The target is intraflagellar transport protein 27 homolog, from Polyneoptera.

Target sequence: MPNILRSKCAIVGDSTVGKTAVTQMFISDGRNFPKNYNLTCGVELGIRTVSIPDTDDVVELFLYDSSGRDLYADYLPKYWHEPNMLLAVYDVTSQISLDSVGRWVSMVRNSIPVRGASNAPGVLFGNKTDLKERRTVSPKAGASLAERLGLQYFEGSAKENYGIEEPFYLLAHEWHKFITEKRAGFDLIT

Starting nanobody (VHH), numbered sequentially along the chain: EVQLLESGGGLVQPGGSLRLSCAASGFTFRSNIMSWVRQAPGKGPEWVSGIFPVPGKTYYADSVKGRFTISRDNSKNTLYLQMNSLRAEDTAVYYCAKTTGPRGAGDILYRGQGTLVTVSS

This is the structural model for those sequences.
Amino acid sequence: MPNILRSKCAIVGDSTVGKTAVTQMFISDGRNFPKNYNLTCGVELGIRTVSIPDTDDVVELFLYDSSGRDLYADYLPKYWHEPNMLLAVYDVTSQISLDSVGRWVSMVRNSIPVRGASNAPGVLFGNKTDLKERRTVSPKAGASLAERLGLQYFEGSAKENYGIEEPFYLLAHEWHKFITEKRAGFDLIT
Amino acid sequence: EVQLLESGGGLVQPGGSLRLSCAASGFTFRSNIMSWVRQAPGKGPEWVSGIFPVPGKTYYADSVKGRFTISRDNSKNTLYLQMNSLRAEDTAVYYCAKTTGPRGAGDILYRGQGTLVTVSS
Repeated sequence: MPNILRSKCAIVGDSTVGKTAVTQMFISDGRNFPKNYNLTCGVELGIRTVSIPDTDDVVELFLYDSSGRDLYADYLPKYWHEPNMLLAVYDVTSQISLDSVGRWVSMVRNSIPVRGASNAPGVLFGNKTDLKERRTVSPKAGASLAERLGLQYFEGSAKENYGIEEPFYLLAHEWHKFITEKRAGFDLIT
Repeated sequence: EVQLLESGGGLVQPGGSLRLSCAASGFTFRSNIMSWVRQAPGKGPEWVSGIFPVPGKTYYADSVKGRFTISRDNSKNTLYLQMNSLRAEDTAVYYCAKTTGPRGAGDILYRGQGTLVTVSS
């Protein structure tokens, strides 16, 4: 009897960093190709499951891909209403996209209930590492920002399908660990 | 602070085996990419192997593929390198490292003091 643990992942970043390519590359590498849903506020929904090894548990990731433009303060945070995790994407060939990450992360975190806002698992992903000659953001610079923001750092390339699944697997495994520990703590109290 | 403590190095004959360990503290080990990097006498650093935190996908330099196995125990905050079929050219100081990616050396965020492996008759 598998336990299905659902979570909401807000995927954010500037419009040109390849957020949609990252999301679609992850979804399309699954055995079941989920349908993408267009949302009224310019947010695209993707869904993929991640099985947790050595358990019967499955994490169902609801991936909310924000277009990176036309974000309406009242609408997108309302639709992300209580995200459990975030993936911030930047382009390693664009310092400007790295400079925007703090704003995107704050926007998502302000959508999380106060009691859980600072502990939602998150990843910073540096996309387009295949463009070696155009790279302007060092891996160390990306990793340093992630550390300052309390995010785990990954980088790779949607074009080459390199490093794509591992950010999502980390998020799924961190969510699973959080829920499992929360249930264990509740059982000790009651 | 971040601490990485390597152990398990020593003198071994060609064709022999060693298992290196790296005890990690001062960061959330289970969420971080880890790598082994080595430096032979008079040479620059060479990336050996890397491992993602989950599901634990592994990568190896061509020079060690099939002979070395990287693994991690997230419950013990420990990184391992099993080295089999050792050759003289594997002689180096081996460093445990927290890195930005599991492929390629060069983006080492932190590394330990290293453990010496000598492969000699």

All the structures and binding outcomes described here are computed predictions rather than measurements.

## Round 1: G104S/Y110K

With G104S/Y110K, the nanobody is predicted to bind more tightly than the starting design. Both positions lie in CDR3, the third of its binding loops. Neither glycine nor serine at 104 makes a lasting contact with the target. Tyr110 only grazes the target's Glu147, and Lys110 has no steady partner.

The contacts at these positions therefore do not explain the gain, and neither mutation can be credited alone. Both are carried forward in the incumbent, the best design so far, on which the next round builds.

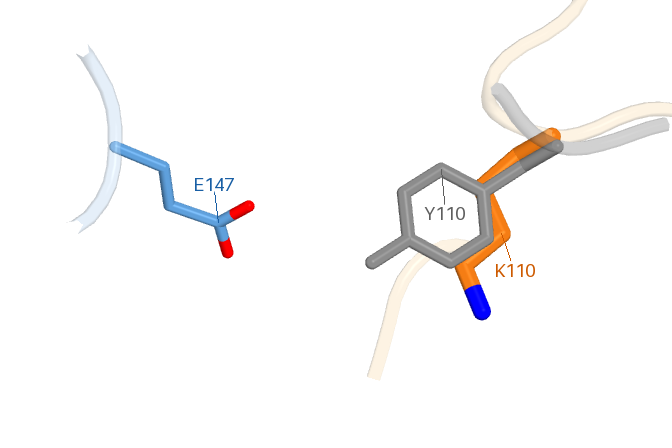
Y110K near the target's Glu147, with the old side chain in gray, the new one in orange and the target residue in blue. The close-ups each come from a single predicted structure, whose polar contacts are dashed; a bond that most other predictions lack is treated as absent in the text.

## Round 2: N32L/T100A

The pair N32L/T100A is predicted to be severely damaging. In the incumbent, Asn32 of CDR1 lightly brushes the target's Gln152, while Thr100 of CDR3 rests against the target's Pro139 and Tyr153. The mutant cannot be placed on the target with confidence, so its contacts are unknown.

Alanine lacks threonine's hydroxyl and branching methyl and may leave a gap, while leucine at 32 might disturb the shape of CDR1. Either could be responsible, and neither is kept.

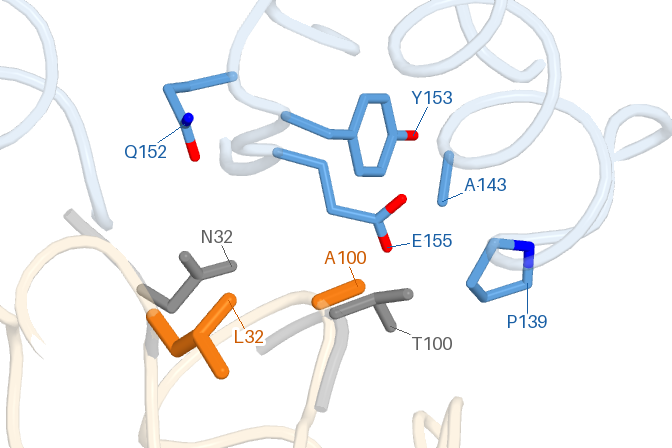
T100A and N32L, with the target's Pro139, Ala143, Gln152, Tyr153 and Glu155.

## Round 3: S31R

S31R, in CDR1, is predicted to be advantageous. Ser31 lies against the target's Gln152 and Leu170 and forms a hydrogen bond with Glu174, on a target helix. Arg31 keeps the same neighbours, but now packs along Glu174 and forms a salt bridge with it.

The likely benefit is that arginine offers both a long side chain to cover the surface and a positive charge to pair with the glutamate. S31R joins G104S/Y110K in the new incumbent.

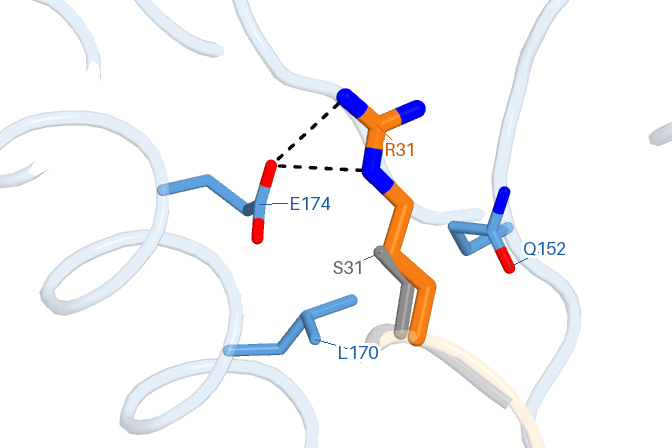
S31R beside the target's Gln152, Leu170 and Glu174.

## Round 4: F52G/I108R

F52G/I108R gives a design that is predicted to bind far more weakly. The binder's Phe52, in CDR2, sits against the target's Phe154, Tyr162, Gly163 and Glu166, whereas Gly52 only skims Glu166. In CDR3, Ile108 has a marginal contact with the target's Lys140, and Arg108 holds none.

The nanobody also shifts on the target. It gains some contacts, including hydrogen bonds from the Arg31 backbone to target Gln152 and from Tyr59 to target Glu166. However, its Val54, Tyr59 and Thr100 lose their packing against the target's Leu170, Tyr162 and Pro139, respectively. Removing the aromatic ring is the more plausible cause, though this round does not isolate it. The incumbent stands.

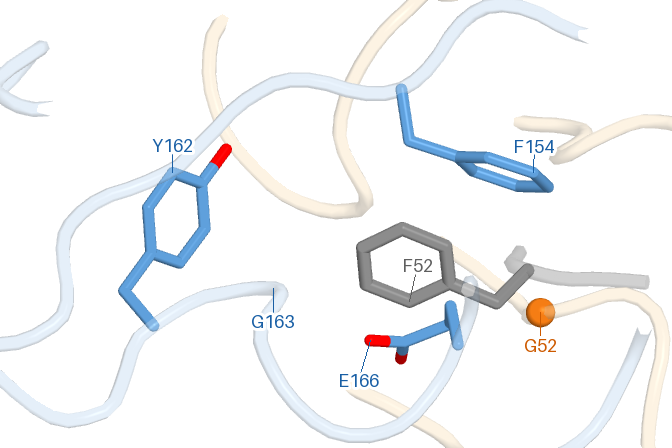
F52G among the target's Phe154, Tyr162, Gly163 and Glu166.

## Round 5: R103I

Much weaker binding is predicted for R103I, and it is dropped. In the incumbent, Arg103 of CDR3 forms a salt bridge with the target's Glu160, and both leans on and hydrogen-bonds to Tyr162 in a nearby target loop. No reliable bound arrangement emerges for the mutant. Isoleucine is shorter and uncharged, and its side chain cannot form hydrogen bonds, so the loss of arginine's polar interactions is a reasonable explanation.

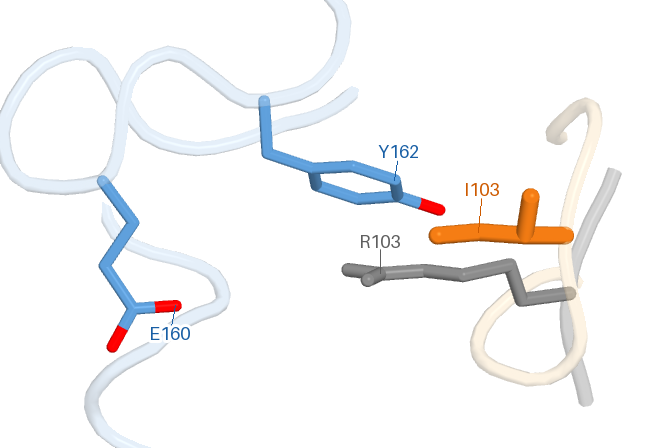
R103I with the target's Glu160 and Tyr162.

## Round 6: G106E

G106E is predicted to be tolerated, leaving binding about the same. Neither Gly106 nor Glu106 in CDR3 engages the target consistently, which may be why a larger, charged side chain makes so little difference. With no clear gain, the incumbent keeps its glycine.

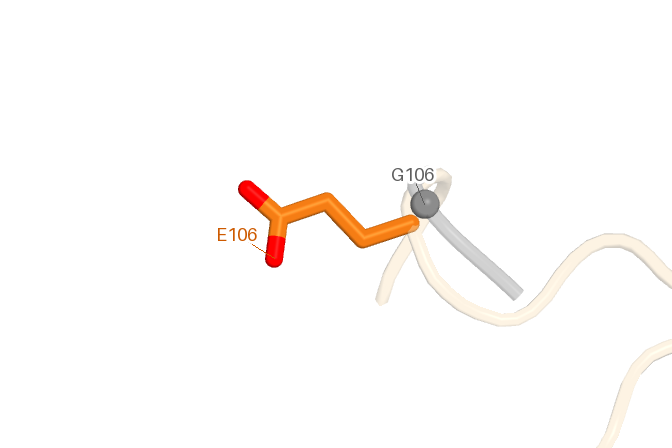
G106E, with no target residue close enough to be drawn.

## Round 7: P102L

The CDR3 mutation P102L is predicted to be highly damaging. Pro102 rests on the target's Tyr162, which the binder's Arg103 also holds, and the leucine variant's placement is too uncertain to interpret. Proline restricts the backbone as well as providing a compact nonpolar surface. Leucine may therefore loosen the loop or fit poorly against the tyrosine ring. Pro102 stays.

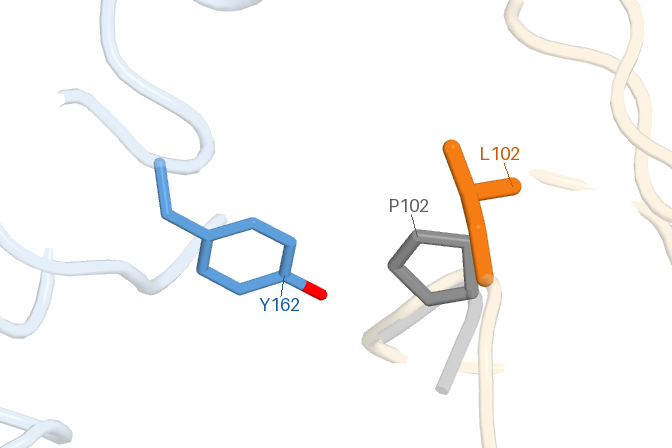
P102L next to the target's Tyr162.

## Round 8: R31N

With R31N, the nanobody is predicted to bind much more weakly. Arg31 contacts the target's Gln152 and Leu170 and pairs with Glu174, while the asparagine variant yields no dependable complex.

Losing the charge and reach of arginine probably contributes. It is unlikely to be the whole explanation, because serine is also short and neutral, yet supports a bound structure in the earlier designs. Asparagine's amide may fit this spot less well than a small hydroxyl. The incumbent retains Arg31.

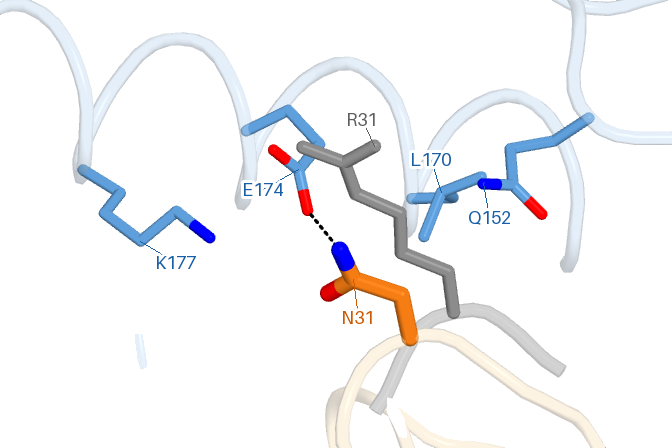
R31N with the target's Gln152, Leu170, Glu174 and Lys177.

## Round 9: R31F/I33M

Together, the CDR1 mutations R31F/I33M are predicted to be very damaging. In the incumbent, Arg31 pairs with the target's Glu174 and Ile33 lies against the target's Phe154. Where the mutant would sit is unresolved.

Phenylalanine can supply neither a salt bridge nor a side-chain hydrogen bond to the glutamate. Methionine stays hydrophobic, but replaces a branched side chain with a more flexible one. Their effects cannot be separated, and both are discarded.

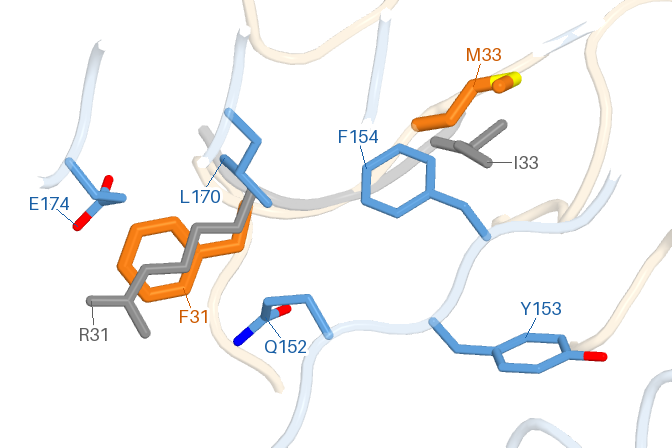
R31F and I33M, with the target's Gln152, Tyr153, Phe154, Leu170 and Glu174.

## Round 10: V54I/T100V

The V54I/T100V variant is predicted to bind more weakly. Val54 in CDR2 nestles against Tyr169, Leu170 and His173 on a target helix, and the larger Ile54 loses the contact with Leu170. Val100 keeps threonine's contacts with the target's Pro139 and Tyr153 and adds Glu155. The binder's Ile108 also gains a backbone hydrogen bond to target Lys140.

Added contacts do not guarantee a better design. Isoleucine may fit the helix less neatly, or swapping threonine's hydroxyl for a methyl may be unfavorable beside a charged glutamate. The incumbent is unchanged.

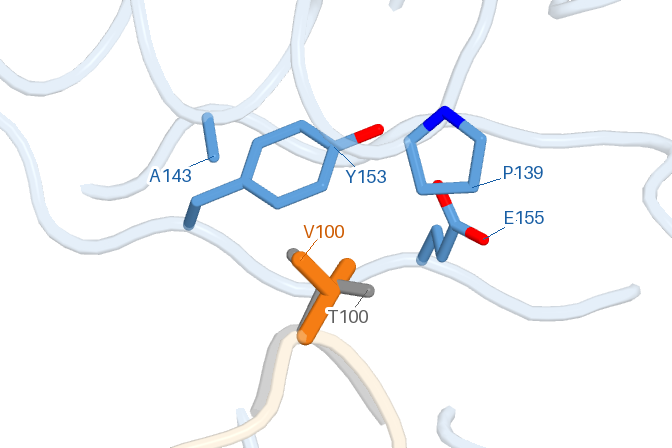
T100V with the target's Pro139, Ala143, Tyr153 and Glu155.

## Round 11: F52I

F52I is predicted to be severely damaging and is not kept. Where Phe52 reaches the target's Phe154, Tyr162, Gly163 and Glu166, Ile52 reaches only Glu166. The nanobody moves, and its Pro53, Tyr59 and Thr100 come away from the target's Phe154, Tyr162 and Pro139, respectively. New packing of Thr100 against target Glu155 and Leu109 against target Pro139 does not compensate.

This round isolates position 52, as round 4 does not. Hydrophobicity alone appears insufficient, and the broad, flat ring probably helps to seat the surrounding loops.

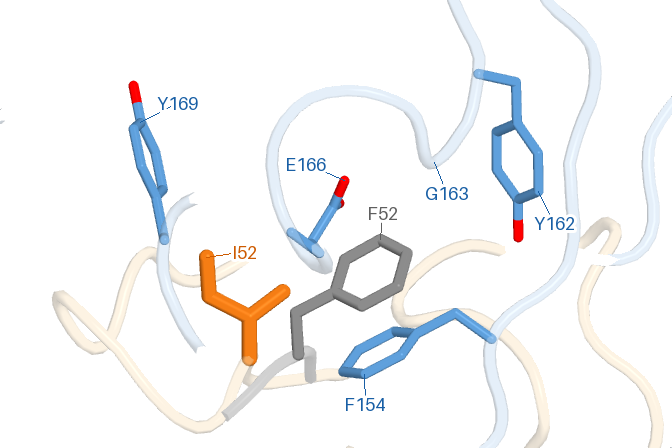
F52I among the target's Phe154, Tyr162, Gly163, Glu166 and Tyr169.

## Round 12: R30S

For R30S, the prediction is far weaker binding. Arg30 in CDR1 forms a salt bridge with the target's Glu174 and lies against its Lys177, close to that residue's positive charge. Ser30 has no stable contact, and the binder's Phe52 also loses touch with target Tyr162.

Like charges near each other can look like a flaw, but here the salt bridge and packing seem to outweigh any repulsion. Arg30 remains in the incumbent.

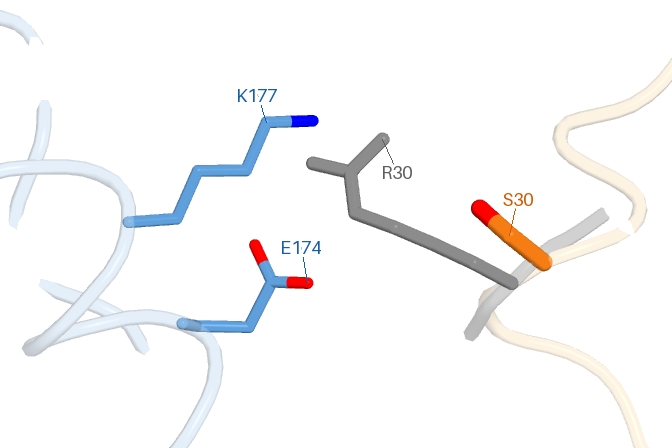
R30S beside the target's Glu174 and Lys177.

## Round 13: P55L/I108F

Combining P55L/I108F is predicted to be strongly damaging. Pro55 in CDR2 sits against the target's Tyr169, and Ile108 just reaches the target's Lys140. The mutant has no trustworthy bound structure for comparison. Losing proline could reshape the loop that carries Phe52 and Val54, but a bulky ring at 108 could also be at fault. Neither mutation goes forward.

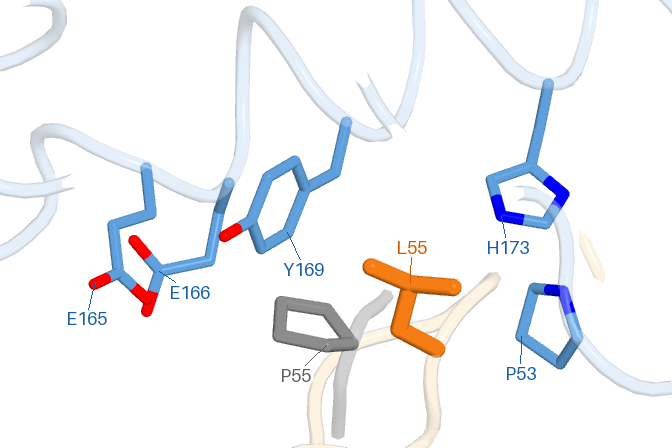
P55L with target residues including Glu165, Glu166, Tyr169 and His173.

## Round 14: R103L/I108Y

A nanobody carrying R103L/I108Y is predicted to bind much more weakly, so the incumbent holds. Its position on the target is uncertain, but leucine cannot reproduce Arg103's salt bridge to target Glu160 or its side-chain hydrogen bonding near Tyr162. This agrees with round 5, although replacing the lightly engaged Ile108 with tyrosine may contribute too.

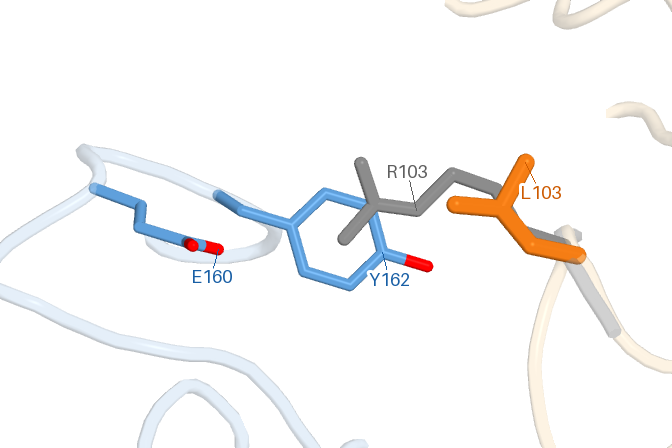
R103L, with the variant laid onto the incumbent's pose beside the target's Glu160 and Tyr162.

## Round 15: R31D/F52P

R31D/F52P is predicted to be highly damaging, and no convincing complex is obtained. Aspartate puts a negative charge where Arg31 pairs with the target's negative Glu174. Proline removes the aromatic ring that meets the target's Phe154 and Tyr162, and may distort the CDR2 backbone. Either change could account for the loss, and both are rejected.

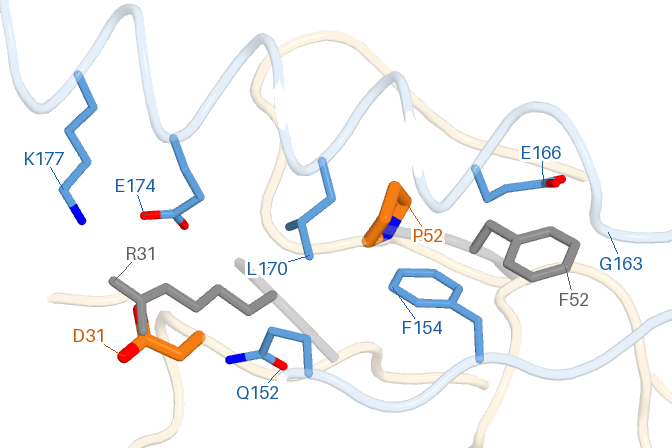
R31D and F52P, with target residues including Gln152, Phe154, Glu166, Leu170 and Glu174.

## What the target wants from a binder

The best design overall carries S31R/G104S/Y110K. It is predicted to bind far more tightly than the starting nanobody, with moderate confidence in the modelled interface.

Final sequence: EVQLLESGGGLVQPGGSLRLSCAASGFTFRRNIMSWVRQAPGKGPEWVSGIFPVPGKTYYADSVKGRFTISRDNSKNTLYLQMNSLRAEDTAVYYCAKTTGPRSAGDILKRGQGTLVTVSS

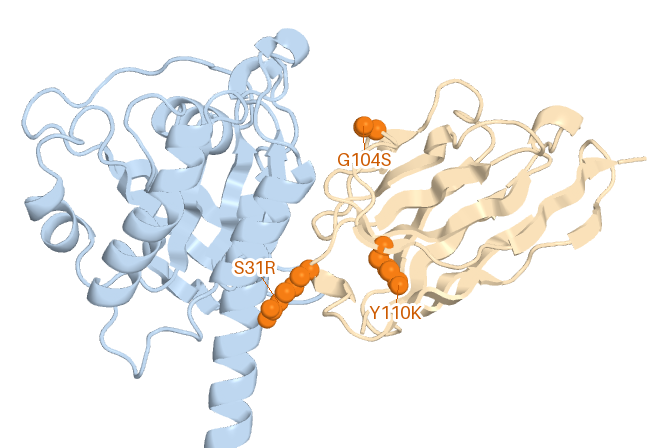
The whole final complex, with the target in pale blue, the binder in pale orange and the side chains that differ from the start as orange spheres.

The predictions favor long, positively charged side chains facing the target's glutamates: Arg30 and Arg31 at Glu174, and Arg103 at Glu160. They also favor an aromatic ring at binder position 52, against the target's Phe154 and Tyr162, and a compact, rigid proline at 102 beside that tyrosine. Single mutations support each of these preferences.

The evidence is less direct for the binder's Ile33 on target Phe154, Val54 and Pro55 on the helix around target Tyr169, and Thr100 against target Pro139 and Tyr153. These modestly sized residues are changed only alongside others, but each such variant is predicted to bind more weakly, which favors keeping them. Binder positions 104, 106 and 110 make little or no contact and appear to leave more room for variation.

The changes to avoid, according to the predictions, are replacing the interface arginines with neutral or acidic residues, trading Phe52 for a smaller nonaromatic side chain, and exchanging the contacting prolines for leucine.